Designing a minibinder against a DUF4252 protein

A phenylalanine sits on a strand in the middle of this binding site, its greasy ring surrounded by charged residues and flanked by loops. It belongs to the target, a DUF4252 domain-containing protein from the Bacteroidota/Chlorobiota group. The binder is a helical miniprotein of 74 residues.

Target sequence: MKILSFLFLMSFFALKDSHPIFQKHQNIIQEAKDVFLYEVSEQPIASKQHKKDVEYIGDYEVLKALKITSDDAQNLKSVVLDEKNYIKDKKTCPMLGKYAIKFAKDKHYIALIVSSNTCEKVSVFSSEKSVNKQFHDLAAPNSIHQTLEKITGSSDK

Starting binder: DLQELDLDNLTDDEYVVVNYLSPEPVGRFPDDYDAYVAWVKEFDFTPAQIRAAKRWYRVALREYRERQAAEAAQ

Modelled complex:
Amino acid sequence: MKILSFLFLMSFFALKDSHPIFQKHQNIIQEAKDVFLYEVSEQPIASKQHKKDVEYIGDYEVLKALKITSDDAQNLKSVVLDEKNYIKDKKTCPMLGKYAIKFAKDKHYIALIVSSNTCEKVSVFSSEKSVNKQFHDLAAPNSIHQTLEKITGSSDK
Amino acid sequence: DLQELDLDNLTDDEYVVVNYLSPEPVGRFPDDYDAYVAWVKEFDFTPAQIRAAKRWYRVALREYRERQAAEAAQ
Repeated sequence: MKILSFLFLMSFFALKDSHPIFQKHQNIIQEAKDVFLYEVSEQPIASKQHKKDVEYIGDYEVLKALKITSDDAQNLKSVVLDEKNYIKDKKTCPMLGKYAIKFAKDKHYIALIVSSNTCEKVSVFSSEKSVNKQFHDLAAPNSIHQTLEKITGSSDK
Repeated sequence: DLQELDLDNLTDDEYVVVNYLSPEPVGRFPDDYDAYVAWVKEFDFTPAQIRAAKRWYRVALREYRERQAAEAAQ
């Protein structure tokens, strides 16, 4: 029984090598050694207008780094990878940036710009071209926003 | 060239543009389409996305004006 259960579990992990959003790069999130949380600008800044002494994630200006616990970091990994948060419907309301979550493993990264609650979306920026500069609509409600509200102690309406 | 986007049937390039260029910054160019297009070209957009941004201008500007009018009516 235990040997058979172990082999089945090993087979299950071998079959789980692609994520519908992050494709083969979900391990950058799962195995990230560094997880960062930021407040970012609502609007993107055109690349040619970037200032050299200002930090950007994609085209969004970093306004403030937020401290998070190791438990917060694990929760963020879990909710970002939860496929239920992502919907296929294309909402036409504006993307207004609020937070950025950055996952780093060595020289590889995936960062999400997370919208305010007025129109739940993410914009993905990454070292990996196949997932870089992608936009995804989120369910309303979704656990990504719920987790960010818990970490920050804010309710954004 | 000023044909408007169909918000109910966005292509992938149009979806990128609508998410990236929200109505407020478009509202900075209320009567200057050429300045808007010049600004759009400062982003790292593909030619297809630049074409989509041209079709976004009037829709985004209308949405901006409607928001401004609603706020003034409060």

Nothing here is measured in a lab: the structures are predicted, and each effect is judged from the modelled interface. Each variant is compared with the template, meaning the best design so far.

The phenylalanine is the target's Phe135. In the starting model, the binder's first helix covers it with Tyr15, Val16, Asn19 and Tyr20. Nearby, the end of the binder's third helix and the loop after it lie along the target's stretch from Pro44 to Gln49. Some residue numbers occur at the interface on both chains, so it helps to watch which partner is meant.

The variant Y15P+W39E+K41I+R67A sends computed binding sharply down. The model no longer settles on a position for the binder. In the template, the binder's Tyr15 rests against the target's Lys90 and Phe135 and hydrogen bonds to its Asp137, while the other changed residues only graze the target. Proline removes that ring and tends to break a helix, making it a natural suspect. Losing the bulky Trp39 could also disturb the binder's fold, so the blame cannot be assigned.

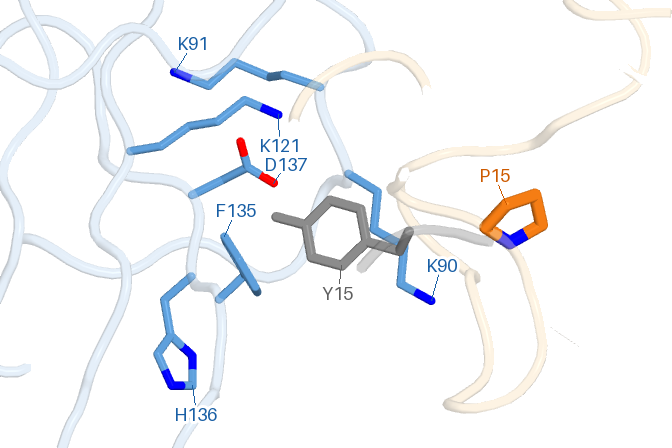
Y15P overlaid on the template's pose near the target's Lys90, Phe135 and Asp137, with the old side chain gray, the new one orange and target residues blue. Dashes in these pictures mark polar contacts in a single prediction; the text counts only contacts that most of the models share.

With L7M+D12T+E24S+E42L, computed binding holds steady. The binder's Met7 lies more fully against the target's Thr92, and Ser24 meets the target's Gln43, replacing a glutamate that sat near a like charge. The binder's Leu42 keeps the backbone pairing with the target's Lys48. On the other side of the ledger, Thr12 gives up the binder's salt bridge to the target's Lys90, and the binder's Ser22 and Pro25 lose hold of Gln43. Gains and losses may be cancelling, and the template stays.

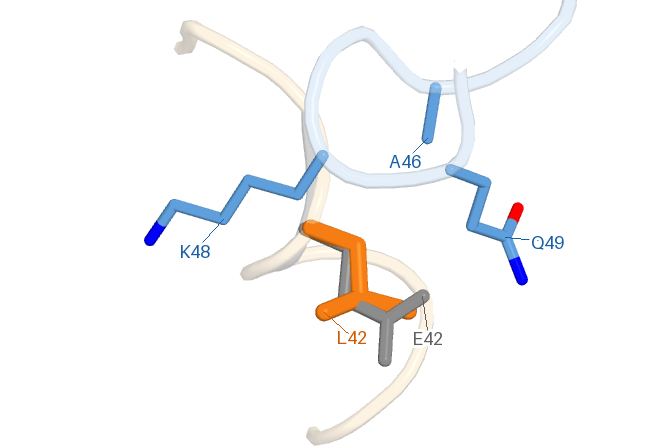
E42L beside the target's Ala46, Lys48 and Gln49.

Y15A lowers computed binding, and the binder's placement becomes uncertain. Alanine suits a helix, but its methyl group cannot span the target's Lys90 and Phe135 or reach Asp137 as tyrosine does. This suggests that the side chain itself matters at binder position 15, beyond keeping the helix intact.

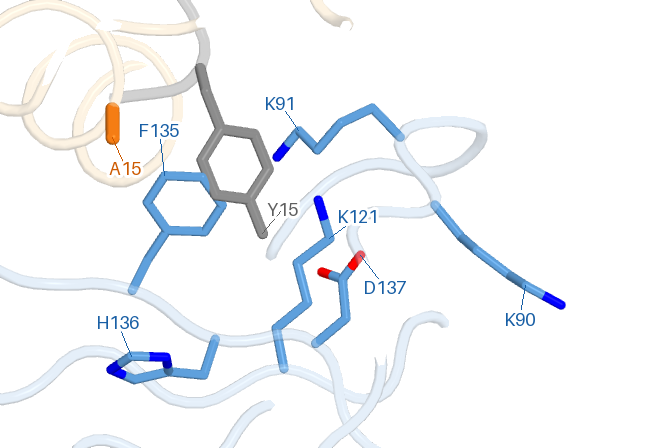
Y15A with the target's Lys90, Phe135 and Asp137.

Computed binding also goes down with Y20W. The binder's Tyr20 nestles among the target's Pro44, Asp59, Phe125 and Phe135 and hydrogen bonds to Asp59. Tryptophan is wider and has no hydroxyl at its tip, and with it the model finds no dependable arrangement. A likely reading is that this spot needs tyrosine's particular shape or its polar tip, and extra aromatic bulk is no substitute.

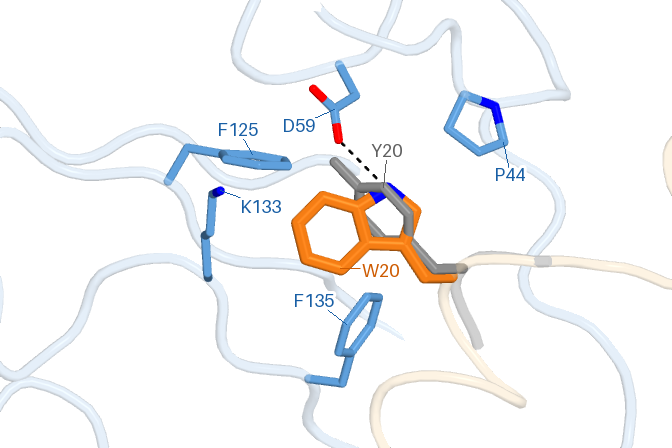
Y20W among the target's Pro44, Asp59, Phe125 and Phe135.

E42L on its own drives computed binding up by a large margin. At the end of the binder's third helix, Glu42 pairs its backbone with the target's Lys48, leans on Lys48 and Gln49, and hydrogen bonds to Gln49. Leucine loses that last bond but still leans on both residues, and its backbone bonding extends to the target's Ser47. Elsewhere, the binder's Asn19 comes into contact with the target's Met95.

Lysine and glutamine have hydrocarbon stems beneath their polar tips, and leucine may cover those stems without the cost of partly burying a charge. The same change was present in the earlier neutral variant, where its companions apparently masked the benefit. The E42L design becomes the template.

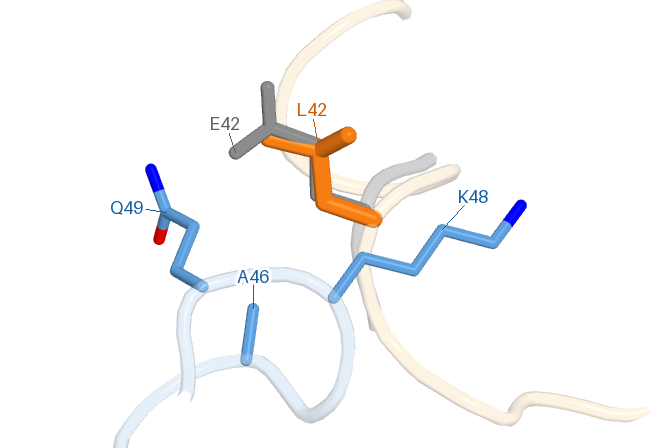
E42L against the target's Ala46, Lys48 and Gln49.

Y15F+P25V+Q49E+E63R raises computed binding. The binder's Phe15 still lies against the target's Lys90 and Phe135, though it drops tyrosine's hydrogen bonds to Asp137 and the Lys91 backbone. Val25 touches the target's Gln43, as proline did. The binder's fourth helix now joins in: its Glu49 forms a salt bridge with the target's Lys133, which the binder's Asp44 relinquishes, and its Arg63 hydrogen bonds to the target's Thr92, backbone included.

The binder's Leu7 also settles against Thr92, and its Leu10 gains a backbone hydrogen bond to Lys90. Recruiting new parts of the binder is a plausible explanation, but no single change can claim the gain. All four carry forward into the new template.

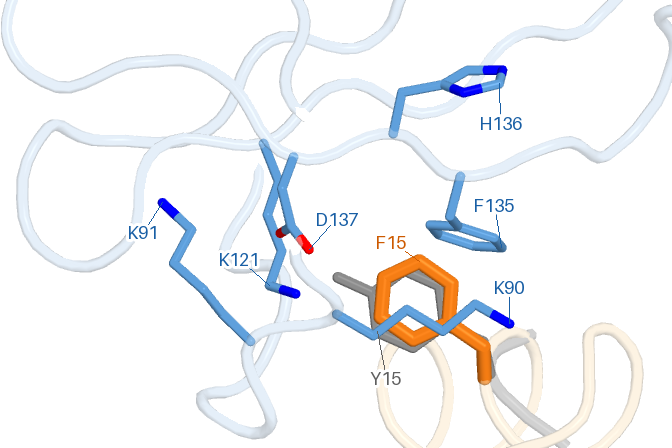
Y15F near the target's Lys90, Lys91, Phe135 and Asp137.

F15L brings computed binding down. Leucine still touches the target's Lys90 but no longer reaches Phe135, and the binder's Leu7 slips off the target's Thr92. Taken with the alanine result, this suggests that being hydrophobic is not enough at binder position 15. A long, flat ring seems needed to bridge the lysine's stem and the target's own ring.

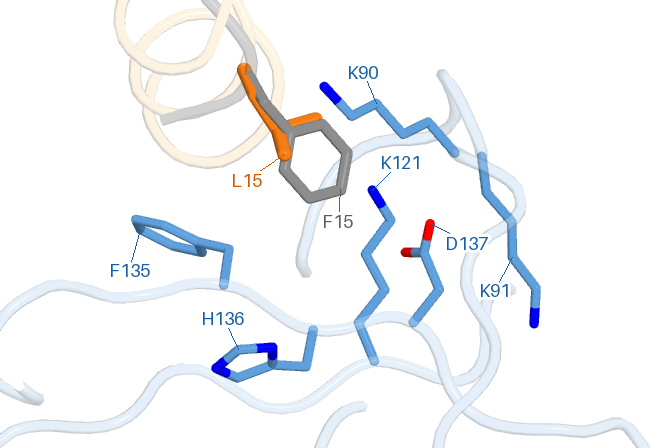
F15L with the target's Lys90 and Phe135.

For L10K+L42N+F43Y+E49F, computed binding falls steeply. No reliable complex emerges, so only the old contacts offer clues. The binder's Lys10 puts a positive charge where leucine's backbone bonds to the target's Lys90, and Asn42 makes the helpful leucine smaller and polar. The binder's Tyr43 adds a hydroxyl to a ring that lay along the target's Pro44, Ile45 and Ala46, while Phe49 cannot form the salt bridge to Lys133. Any of these could contribute.

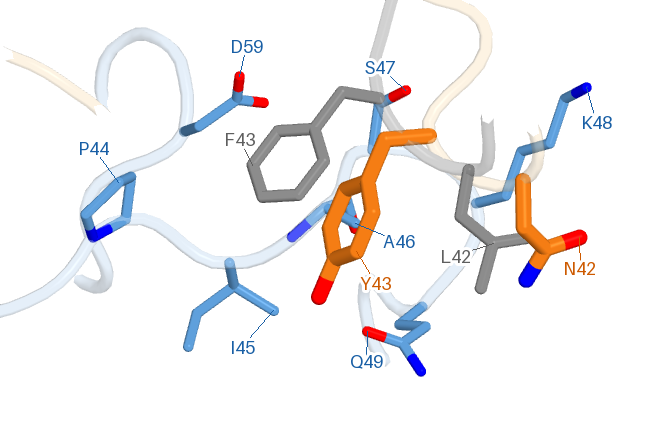
F43Y and L42N overlaid on the template's pose, along the target's stretch from Pro44 to Gln49.

Computed binding goes up with S22D. In the loop after the binder's first helix, Ser22 hydrogen bonds to the target's Gln43 and touches Pro94. Aspartate does both and also rests against Gln43, while the binder's Asn19 gains a backbone-to-backbone hydrogen bond with the target's Met95. A carboxylate is a good partner for glutamine's amide, and the slightly larger side chain may seat this end of the helix more firmly. S22D joins the template.

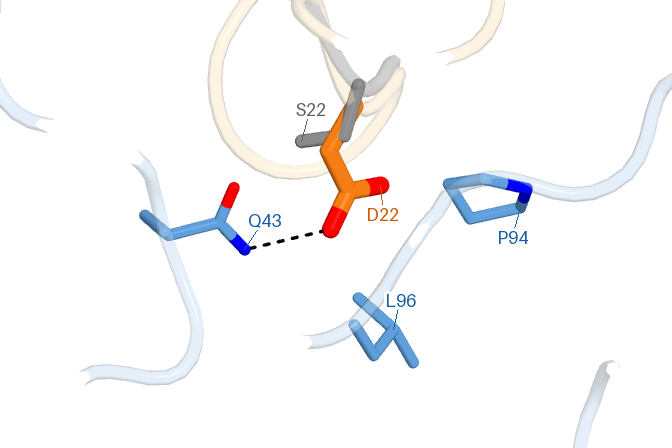
S22D near the target's Gln43, Pro94 and Leu96.

Trimming a side chain with V18A takes computed binding down. The binder's Val18, on the first helix, lies against the target's Thr92, and alanine makes no lasting contact with the target. Valine's extra methyl groups probably fill a small space beside the threonine, a reminder that modest contacts can count.

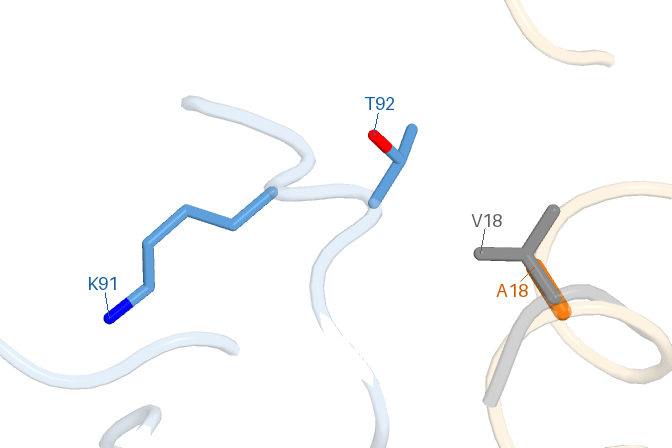
V18A beside the target's Lys91 and Thr92.

L7K+D12E+P23L+E49F produces a large drop in computed binding, and the model cannot place the binder with any certainty. Lys7 replaces the binder leucine that lay on the target's Thr92, and Glu12 lengthens the acid that pairs with the target's Lys90. The binder's Pro23 only brushes the target's Pro94, but may help shape the start of the second helix. Phe49 again removes the partner of the target's Lys133. Both variants carrying E49F fare badly, though neither isolates it.

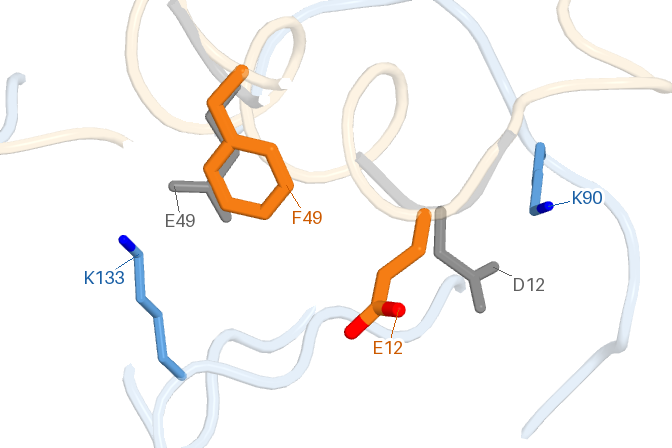
E49F and D12E overlaid on the template's pose, with the target's Lys90 and Lys133.

D12E alone leaves computed binding essentially unchanged. Glutamate forms the same salt bridge with the target's Lys90 as aspartate, presumably because the flexible lysine can accommodate either length. That points to the other changes, alone or in combination, as the cause of the preceding drop. The template keeps Asp12.

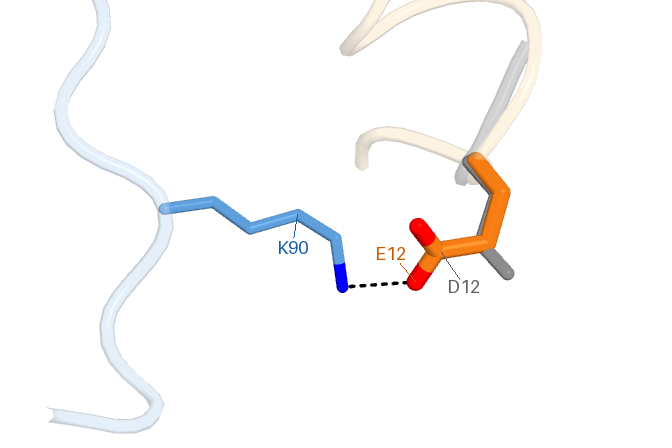
D12E facing the target's Lys90.

F43L makes no appreciable difference to computed binding. The binder's Phe43 lies against the target's Pro44 and Ala46, whereas leucine just skims Ala46. The binder's Asn19 and Tyr20 shed some contacts too, and its Asp44 gains hydrogen bonds to the target's Ser47 while drawing close to the like-charged Asp59. The contacts do not clearly explain why this reshuffle costs so little. Phe43 stays.

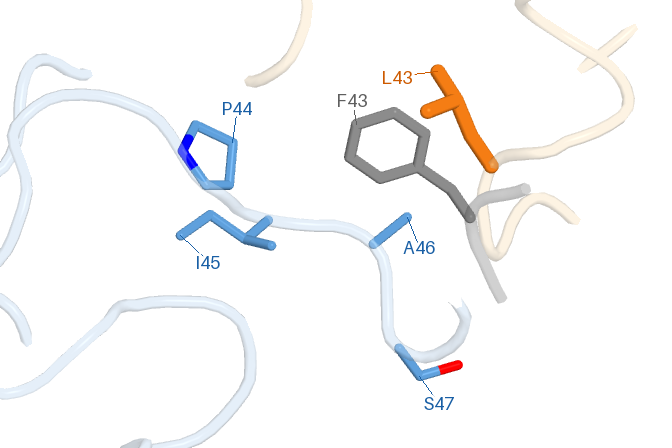
F43L along the target's Pro44, Ile45, Ala46 and Ser47.

After the reversion F15Y, computed binding stays level. Tyrosine keeps the contacts with the target's Lys90 and Phe135 and restores the hydrogen bond to Asp137, while the binder's Asn19 loses its backbone bond to Met95 and its close fit against Lys121. The ring appears to be what matters, with the hydroxyl optional. This also hints that the earlier gain that included Y15F came from the accompanying changes. The template retains Phe15.

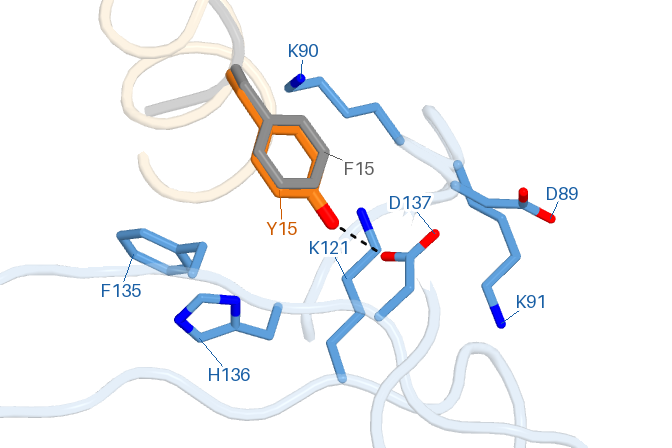
F15Y with the target's Lys90, Lys121, Phe135 and Asp137.

D44P cuts computed binding drastically, leaving the binder without a well-defined position. Its Asp44, in the loop after the third helix, makes backbone hydrogen bonds to the target's Ser47 and Lys133. Proline has no backbone NH to donate and restricts how the chain can bend. It probably disrupts those bonds, and perhaps the neighboring ones at binder position 42, though loss of the acid may also contribute.

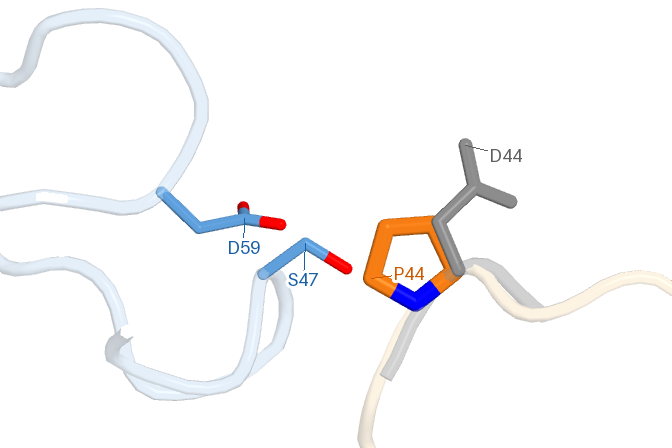
D44P overlaid on the template's pose, near the target's Ser47 and Asp59.

With L7A+L10I+F15I+D22N, computed binding plunges, and the modelled complex is too uncertain to read. Ala7 shortens the binder side chain that met the target's Thr92, and Ile10 reshapes one that met Lys90. Ile15 removes the ring next to the target's Phe135, and Asn22 takes away the charge facing its Gln43. Losing the ring fits the leucine and alanine results, but the damage cannot be divided among these changes.

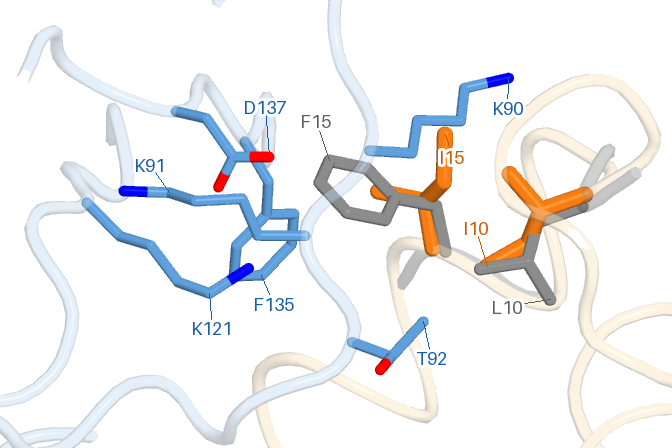
F15I and L10I overlaid on the template's pose, near the target's Lys90, Thr92 and Phe135.

The best design overall is therefore the template reached with S22D, which differs from the start by Y15F+S22D+P25V+E42L+Q49E+E63R. Its computed binding is far above that of the starting design, and its interface is predicted with confidence.

Final binder: DLQELDLDNLTDDEFVVVNYLDPEVVGRFPDDYDAYVAWVKLFDFTPAEIRAAKRWYRVALRRYRERQAAEAAQ

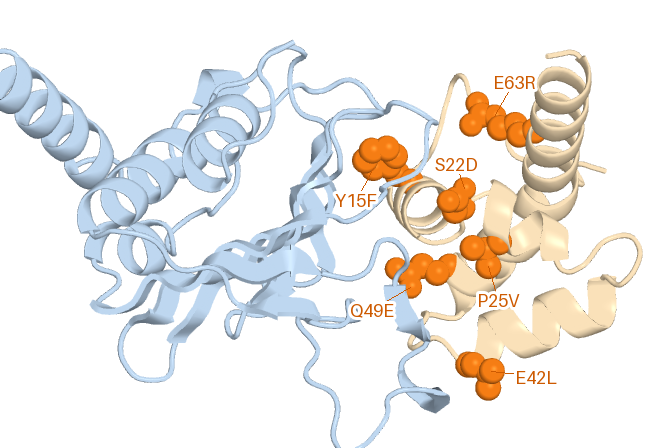
The whole final complex, with the target pale blue, the binder pale orange and side chains that differ from the start shown as orange spheres.

For this target, the predictions favor a binder helix that covers Phe135, with phenylalanine or tyrosine at binder position 15 and tyrosine at 20, reaching the target's Asp59. They favor valine at binder position 18 against the target's Thr92, and aspartate at 22 beside its Gln43. At binder position 42 they strongly prefer leucine to glutamate, with the backbone there and at 44 free to bond along the target's Ser47 and Lys48.

Either acid serves at binder position 12 opposite the target's Lys90, and position 43 tolerates leucine as well as phenylalanine. The binder's Glu49 and Arg63, facing the target's Lys133 and Thr92, look useful but were only introduced as part of a group. The predictions argue against small or aliphatic side chains at binder position 15, alanine at 18, tryptophan at 20 and proline at 44.